# A minibinder against the ADP-ribose pyrophosphatase YjhB

The binder covered a surface of YjhB, a NUDIX-family enzyme, made up of several strands and their neighboring loops and helices. All structures and effects on binding described here were computed, and none was tested in a laboratory.

Target sequence: MTATPASFPVSVKGVAVRDGRVLLLRNERSEWELPGGRIERGESPEECLVREVAEETGWRVRAGPILDSWIYHIAAVDRSVFVVTYGCHPDDCGDPVASHEHNDIGLFSPAEAADLHMPDGYKHSIGRWFTMLSGDSNRDRS

Starting binder, 64 residues: MEKYKVIYEEEVQRLLKKAFKGELTDEERYLLAEILREYSKKAVEVEVYISKDGKVGVKQKFKN

In the starting model, the binder's second strand paired with the target's Ala6 and Phe8, while its two helices lay against the target's Ile66, Ile71 and Phe82. Each mutant was made from, and compared with, the best design at that point, called the template. Changed residues always belong to the binder.

## Ala33Trp and Val48Leu

Changing alanine 33 to tryptophan and valine 48 to leucine diminished predicted binding. Ala33, in the second helix, had rested on the target's Ile66, and Val48, in the pairing strand, on the target's Phe8 and Phe82. The mutant could not be placed reliably. Either larger side chain may have crowded the interface.

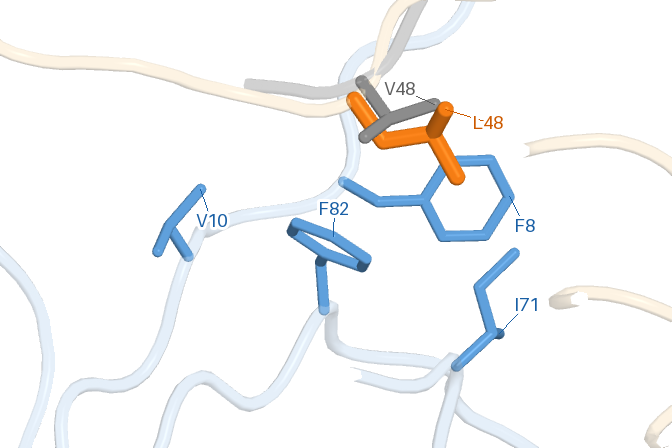
Valine 48 to leucine near the target's Phe8, Val10, Ile71 and Phe82, with the old side chain gray, the new one orange and target residues blue. Only one of the repeated predictions is pictured each time, with dashes for its possible hydrogen bonds; the description keeps to bonds found in a majority of the models.

## Asp26Glu and Ala33Phe

The mutant with aspartate 26 to glutamate and alanine 33 to phenylalanine was likely a poorer binder than the template. Asp26 had formed a salt bridge with the target's Arg128, and no dependable complex emerged for the mutant. Because glutamate keeps the charge, the rigid ring at 33 was the more plausible cause, though it was not tested alone.

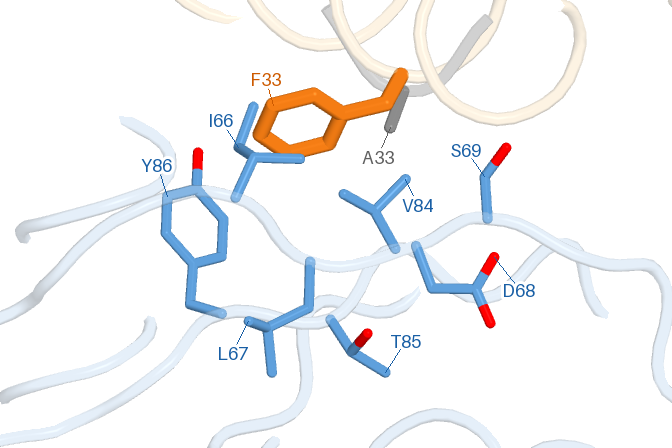
Alanine 33 to phenylalanine, overlaid on the template's pose, near the target's Ile66, Ser69 and Val84.

## Lys52Arg and Lys59Glu

After changes of lysine 52 to arginine and lysine 59 to glutamate, predicted affinity stayed about level. Arginine lay against the target's Pro5 as lysine had. Position 59, in the third strand, only grazed the target's Ser7 with either charge, which may explain why the reversal was tolerated.

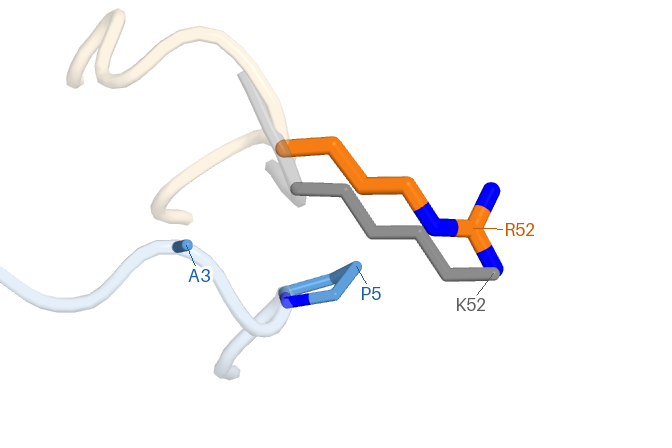
Lysine 52 to arginine beside the target's Ala3 and Pro5.

## Ala33Met and Glu45Val

With alanine 33 to methionine and glutamate 45 to valine, the modelled complex bound about as tightly as the template. Met33 reached beyond the target's Ile66 to Pro45, Val84 and Tyr86, perhaps because a flexible chain could fit where rings could not. Val45 gave up a salt bridge to the target's Arg38, so gains and losses may have cancelled.

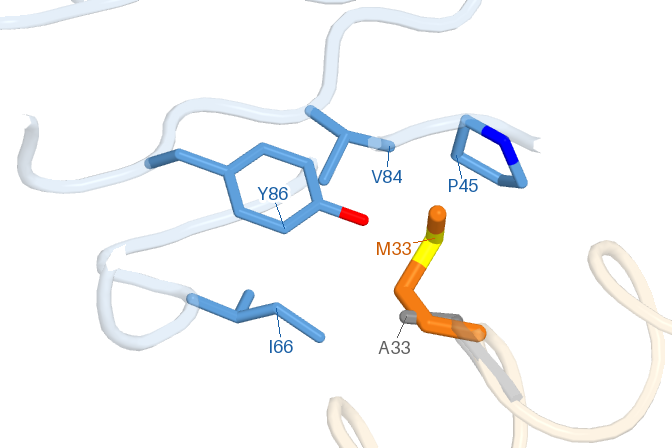
Alanine 33 to methionine, with the old binder overlaid on the new pose, among the target's Pro45, Ile66, Val84 and Tyr86.

## Leu16Trp and Ala33Leu

In the mutant carrying leucine 16 to tryptophan and alanine 33 to leucine, the predicted interaction was weakened. Leu16, in the first helix, had touched the target's Phe82, but the mutant's placement was uncertain. Tryptophan may have been too large there, or branched leucine less adaptable than methionine at 33.

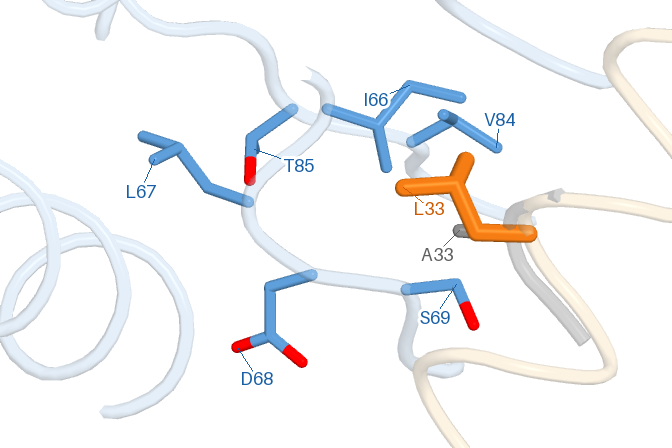
Alanine 33 to leucine, overlaid on the template's pose, near the target's Ile66, Ser69 and Val84.

## Tyr49His and Lys63His

Changing tyrosine 49 to histidine and lysine 63 to histidine seemed inconsequential for predicted binding. In the pairing strand, His49 traded contact with the target's Pro5 for hydrogen bonds to Ser7 and the Ala6 backbone. Near the binder's end, His63 newly met the target's Arg41. Such polar contacts may add little when water competes for them.

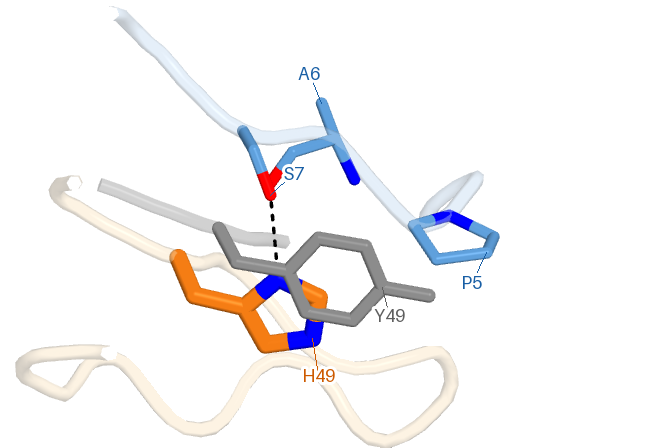
Tyrosine 49 to histidine beside the target's Pro5, Ala6 and Ser7.

## Leu16Ile and Phe20Arg

Predicted binding was essentially unaffected by leucine 16 to isoleucine and phenylalanine 20 to arginine. Ile16 drew away from the target's Phe82, while Arg20 kept the target's Ile71 but lost Phe8. New backbone hydrogen bonds from binder residues 43 and 44 to the target's Gly42 and Arg41 may have compensated.

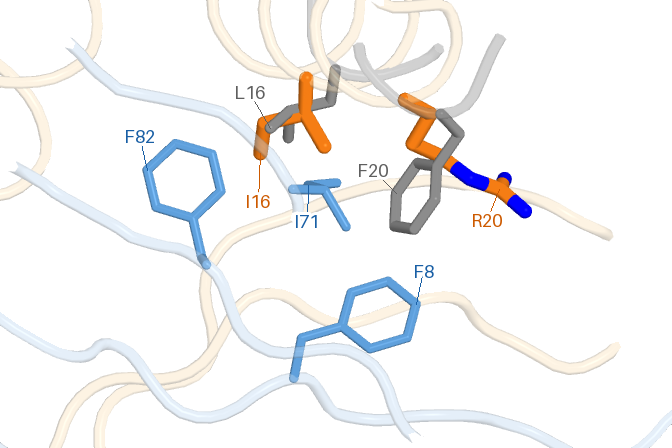
Leucine 16 to isoleucine and phenylalanine 20 to arginine near the target's Phe8, Ile71 and Phe82.

## Arg29Asn and Leu32Asn

The mutant with arginine 29 to asparagine and leucine 32 to asparagine was likely on par with the template. Asn29 replaced a salt bridge to the target's Asp68 with hydrogen bonds to Asp68 and Ser69, and removed a positive charge near the target's Arg128. Asn32 largely lost leucine's contact with the target's Phe82, suggesting that this contact was dispensable.

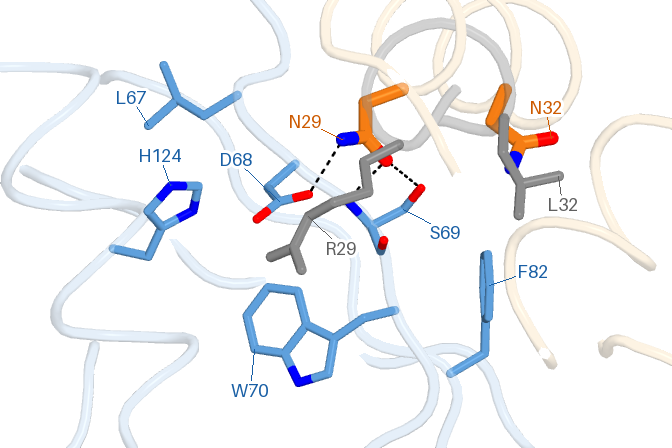
Arginine 29 and leucine 32 to asparagine near the target's Asp68, Ser69 and Phe82.

## Arg37His and Val44Leu

After changes of arginine 37 to histidine and valine 44 to leucine, the binder showed a large gain in predicted affinity and became the template. Arg37, in the second helix, had touched the target's Ile66 and formed a salt bridge with Glu46. His37 instead settled against the target's Pro45, Ile66 and Tyr86, hydrogen-bonding to the tyrosine. Its compact, polar ring plausibly suited this partly nonpolar patch.

In the second strand, Leu44 made a backbone hydrogen bond with the target's Gly42, which valine had merely touched. The binder's Glu2 also gained a salt bridge to the target's Arg41, while its Asp26 lost the one to Arg128. Neither change could be credited alone.

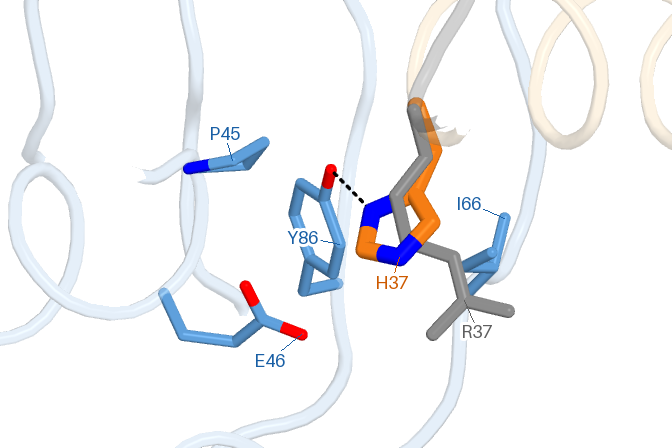
Arginine 37 to histidine among the target's Pro45, Glu46, Ile66 and Tyr86.

## Tyr4Glu and Leu36Met

With tyrosine 4 to glutamate and leucine 36 to methionine, the modelled complex bound more tightly, and both changes were carried forward. Position 4, in the first strand, made no lasting contact in either form. Met36, in the second helix, kept leucine's contacts with the target's Phe82 and Val84 and also reached Val10. Fuller coverage of this hydrophobic patch was a plausible explanation, although an indirect effect of Glu4 remained possible.

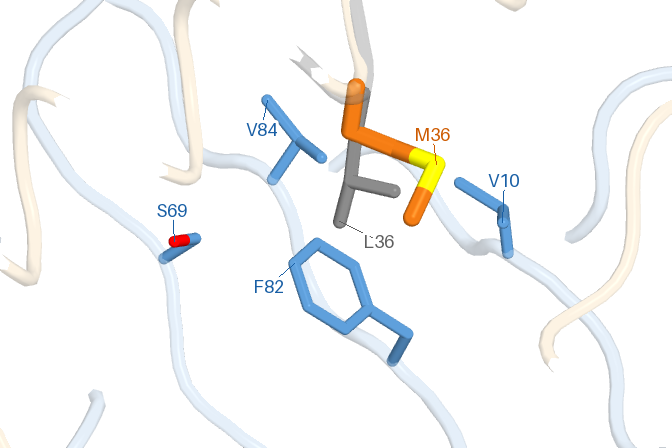
Leucine 36 to methionine near the target's Val10, Phe82 and Val84.

## Tyr30Val and Lys52Ser

In the mutant carrying tyrosine 30 to valine and lysine 52 to serine, the predicted interaction was preserved, and the template stayed. Val30 still touched the target's Arg128 but no longer Ile66, and Ser52 only brushed the target's Pro5. Neither larger side chain appeared essential.

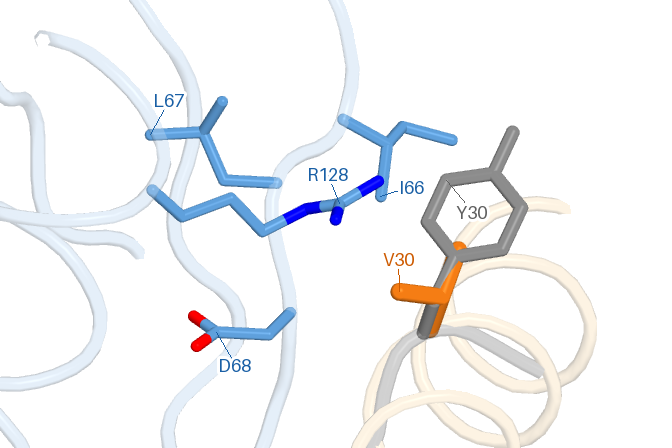
Tyrosine 30 to valine near the target's Ile66, Asp68 and Arg128.

## Ser51Asp and Asp53Asn

Changing serine 51 to aspartate and aspartate 53 to asparagine seemed to make little difference to predicted binding. This shifted a negative charge from a loop to the end of the pairing strand. Position 51 skimmed the target's Pro5 before and after, and position 53 remained without a stable partner.

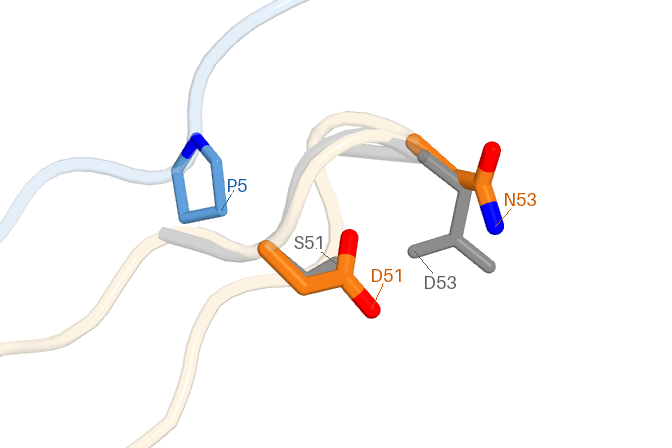
Serine 51 to aspartate and aspartate 53 to asparagine near the target's Pro5.

## Leu32Tyr and Lys41Arg

Predicted binding was sharply diminished by leucine 32 to tyrosine and lysine 41 to arginine, and no reliable arrangement of the complex was found. Leu32 had rested on the target's Phe82, while Lys41 had touched the target's Pro45 and formed a salt bridge with Glu46. Since the smaller asparagine had been tolerated at 32, tyrosine's bulk was a reasonable suspect, but Arg41 in the binder could also have contributed.

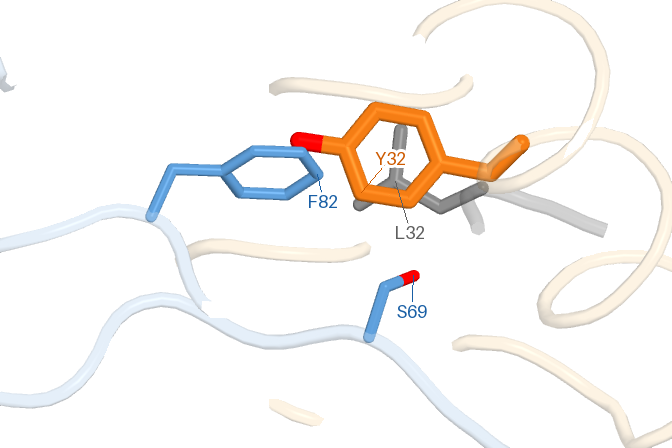
Leucine 32 to tyrosine beside the target's Ser69 and Phe82.

## Ile50Val and Lys52Ser

The mutant with isoleucine 50 to valine and lysine 52 to serine was likely comparable to the template. Val50, also β-branched and suited to a strand, kept the backbone bond to the target's Ala6 and the contact with Phe8. Ser52 exchanged contact with the target's Pro5 for a backbone bond to Ala3.

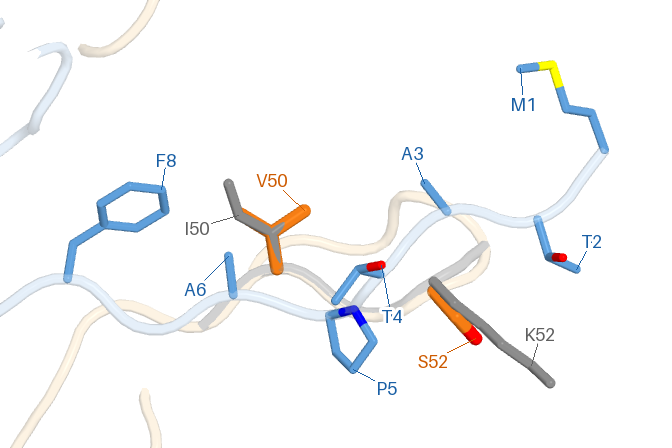
Isoleucine 50 to valine and lysine 52 to serine along the target's Ala3, Pro5, Ala6 and Phe8.

## Tyr30Val and His37Arg

After changes of tyrosine 30 to valine and histidine 37 to arginine, predicted affinity remained near the template's. Val30 had little contact with the target. Arg37 lost the hydrogen bond to the target's Tyr86 but regained the Glu46 salt bridge and still lay on Pro45 and Ile66. This argued against histidine alone explaining the earlier large gain.

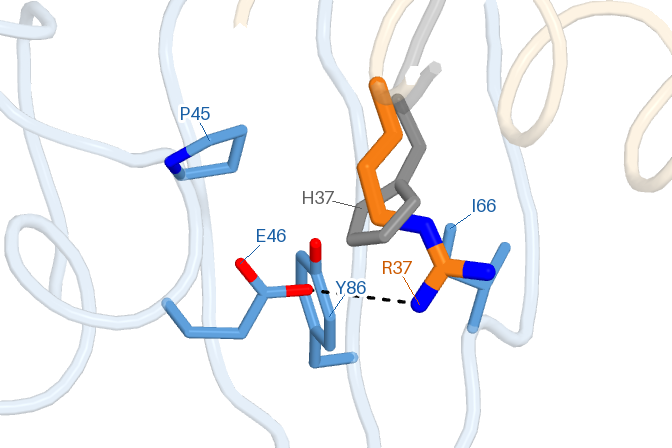
Histidine 37 to arginine among the target's Pro45, Glu46, Ile66 and Tyr86.

## Arg29Pro and Tyr30Phe

With arginine 29 to proline and tyrosine 30 to phenylalanine, the modelled complex bound about as tightly as the template. Pro29 lost the salt bridge to the target's Asp68 and contacts with Trp70, Gly121 and His124, yet its backbone still bonded to Ser69. Phe30 kept the target's Ile66 but not Arg128. As with asparagine, the link to Ser69 may have mattered more than the charge at 29.

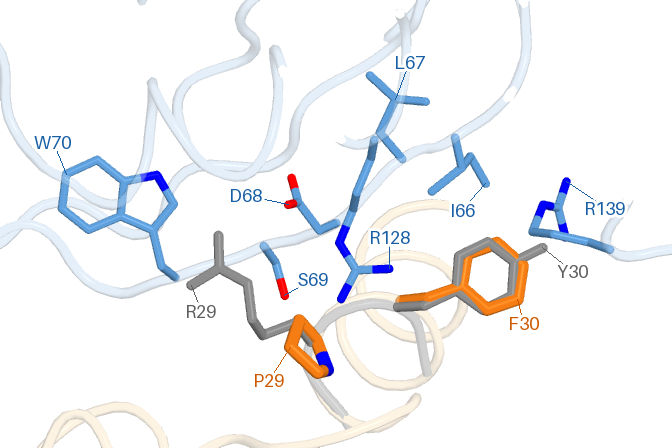
Arginine 29 to proline and tyrosine 30 to phenylalanine near the target's Ile66, Asp68, Ser69 and Arg128.

## Glu2Asp and Leu16Lys

In the mutant carrying glutamate 2 to aspartate and leucine 16 to lysine, the predicted interaction was greatly weakened, leaving no trustworthy model of the complex. Lysine put a charge where leucine had met the target's Phe82, a probable penalty given that nonpolar isoleucine had been tolerated. The shorter Asp2 may also have fallen short of the target's Arg41.

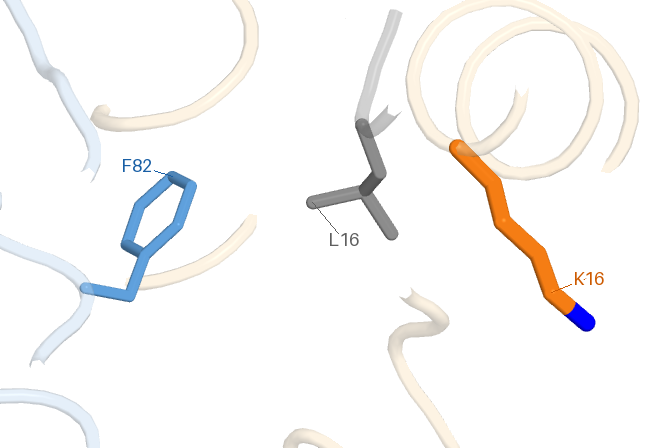
Leucine 16 to lysine, overlaid on the template's pose, beside the target's Phe82.

## What the predictions favored

The best design carried tyrosine 4 to glutamate, leucine 36 to methionine, arginine 37 to histidine and valine 44 to leucine. It was predicted to bind far better than the start, with a confidently modelled interface.

Final sequence: MEKEKVIYEEEVQRLLKKAFKGELTDEERYLLAEIMHEYSKKALEVEVYISKDGKVGVKQKFKN

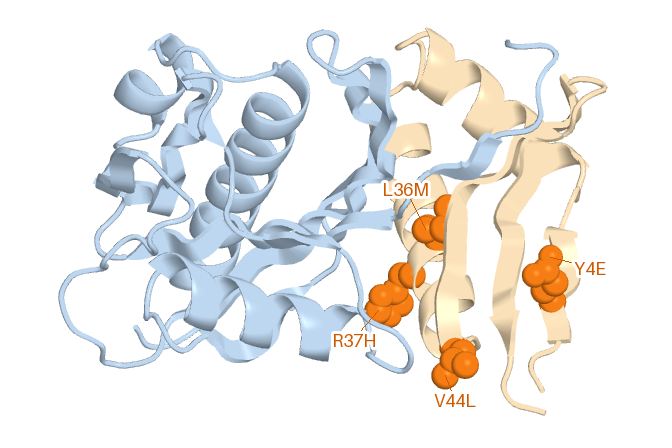
The final complex, with the target pale blue, the binder pale orange and side chains that differ from the start as orange spheres.

The predictions favored a strand paired with the target's Ala6 and Phe8, with nonpolar, β-branched side chains at binder positions 46, 48 and 50. They also favored hydrophobic cover of the target's Val10, Phe82 and Val84, supplied by the binder's Met36 with help from Leu16 and Val48. Histidine or arginine at 37 suited the target's Pro45 and Ile66, and the best design added a backbone bond from Leu44 to the target's Gly42. Binder positions 29, 30 and 52 accepted varied side chains, with 29 always keeping a hydrogen bond to the target's Ser69.

The changes to avoid, each seen only alongside another, were chiefly tryptophan or lysine at 16, tyrosine at 32, and rings or leucine at 33, where alanine or flexible methionine fitted.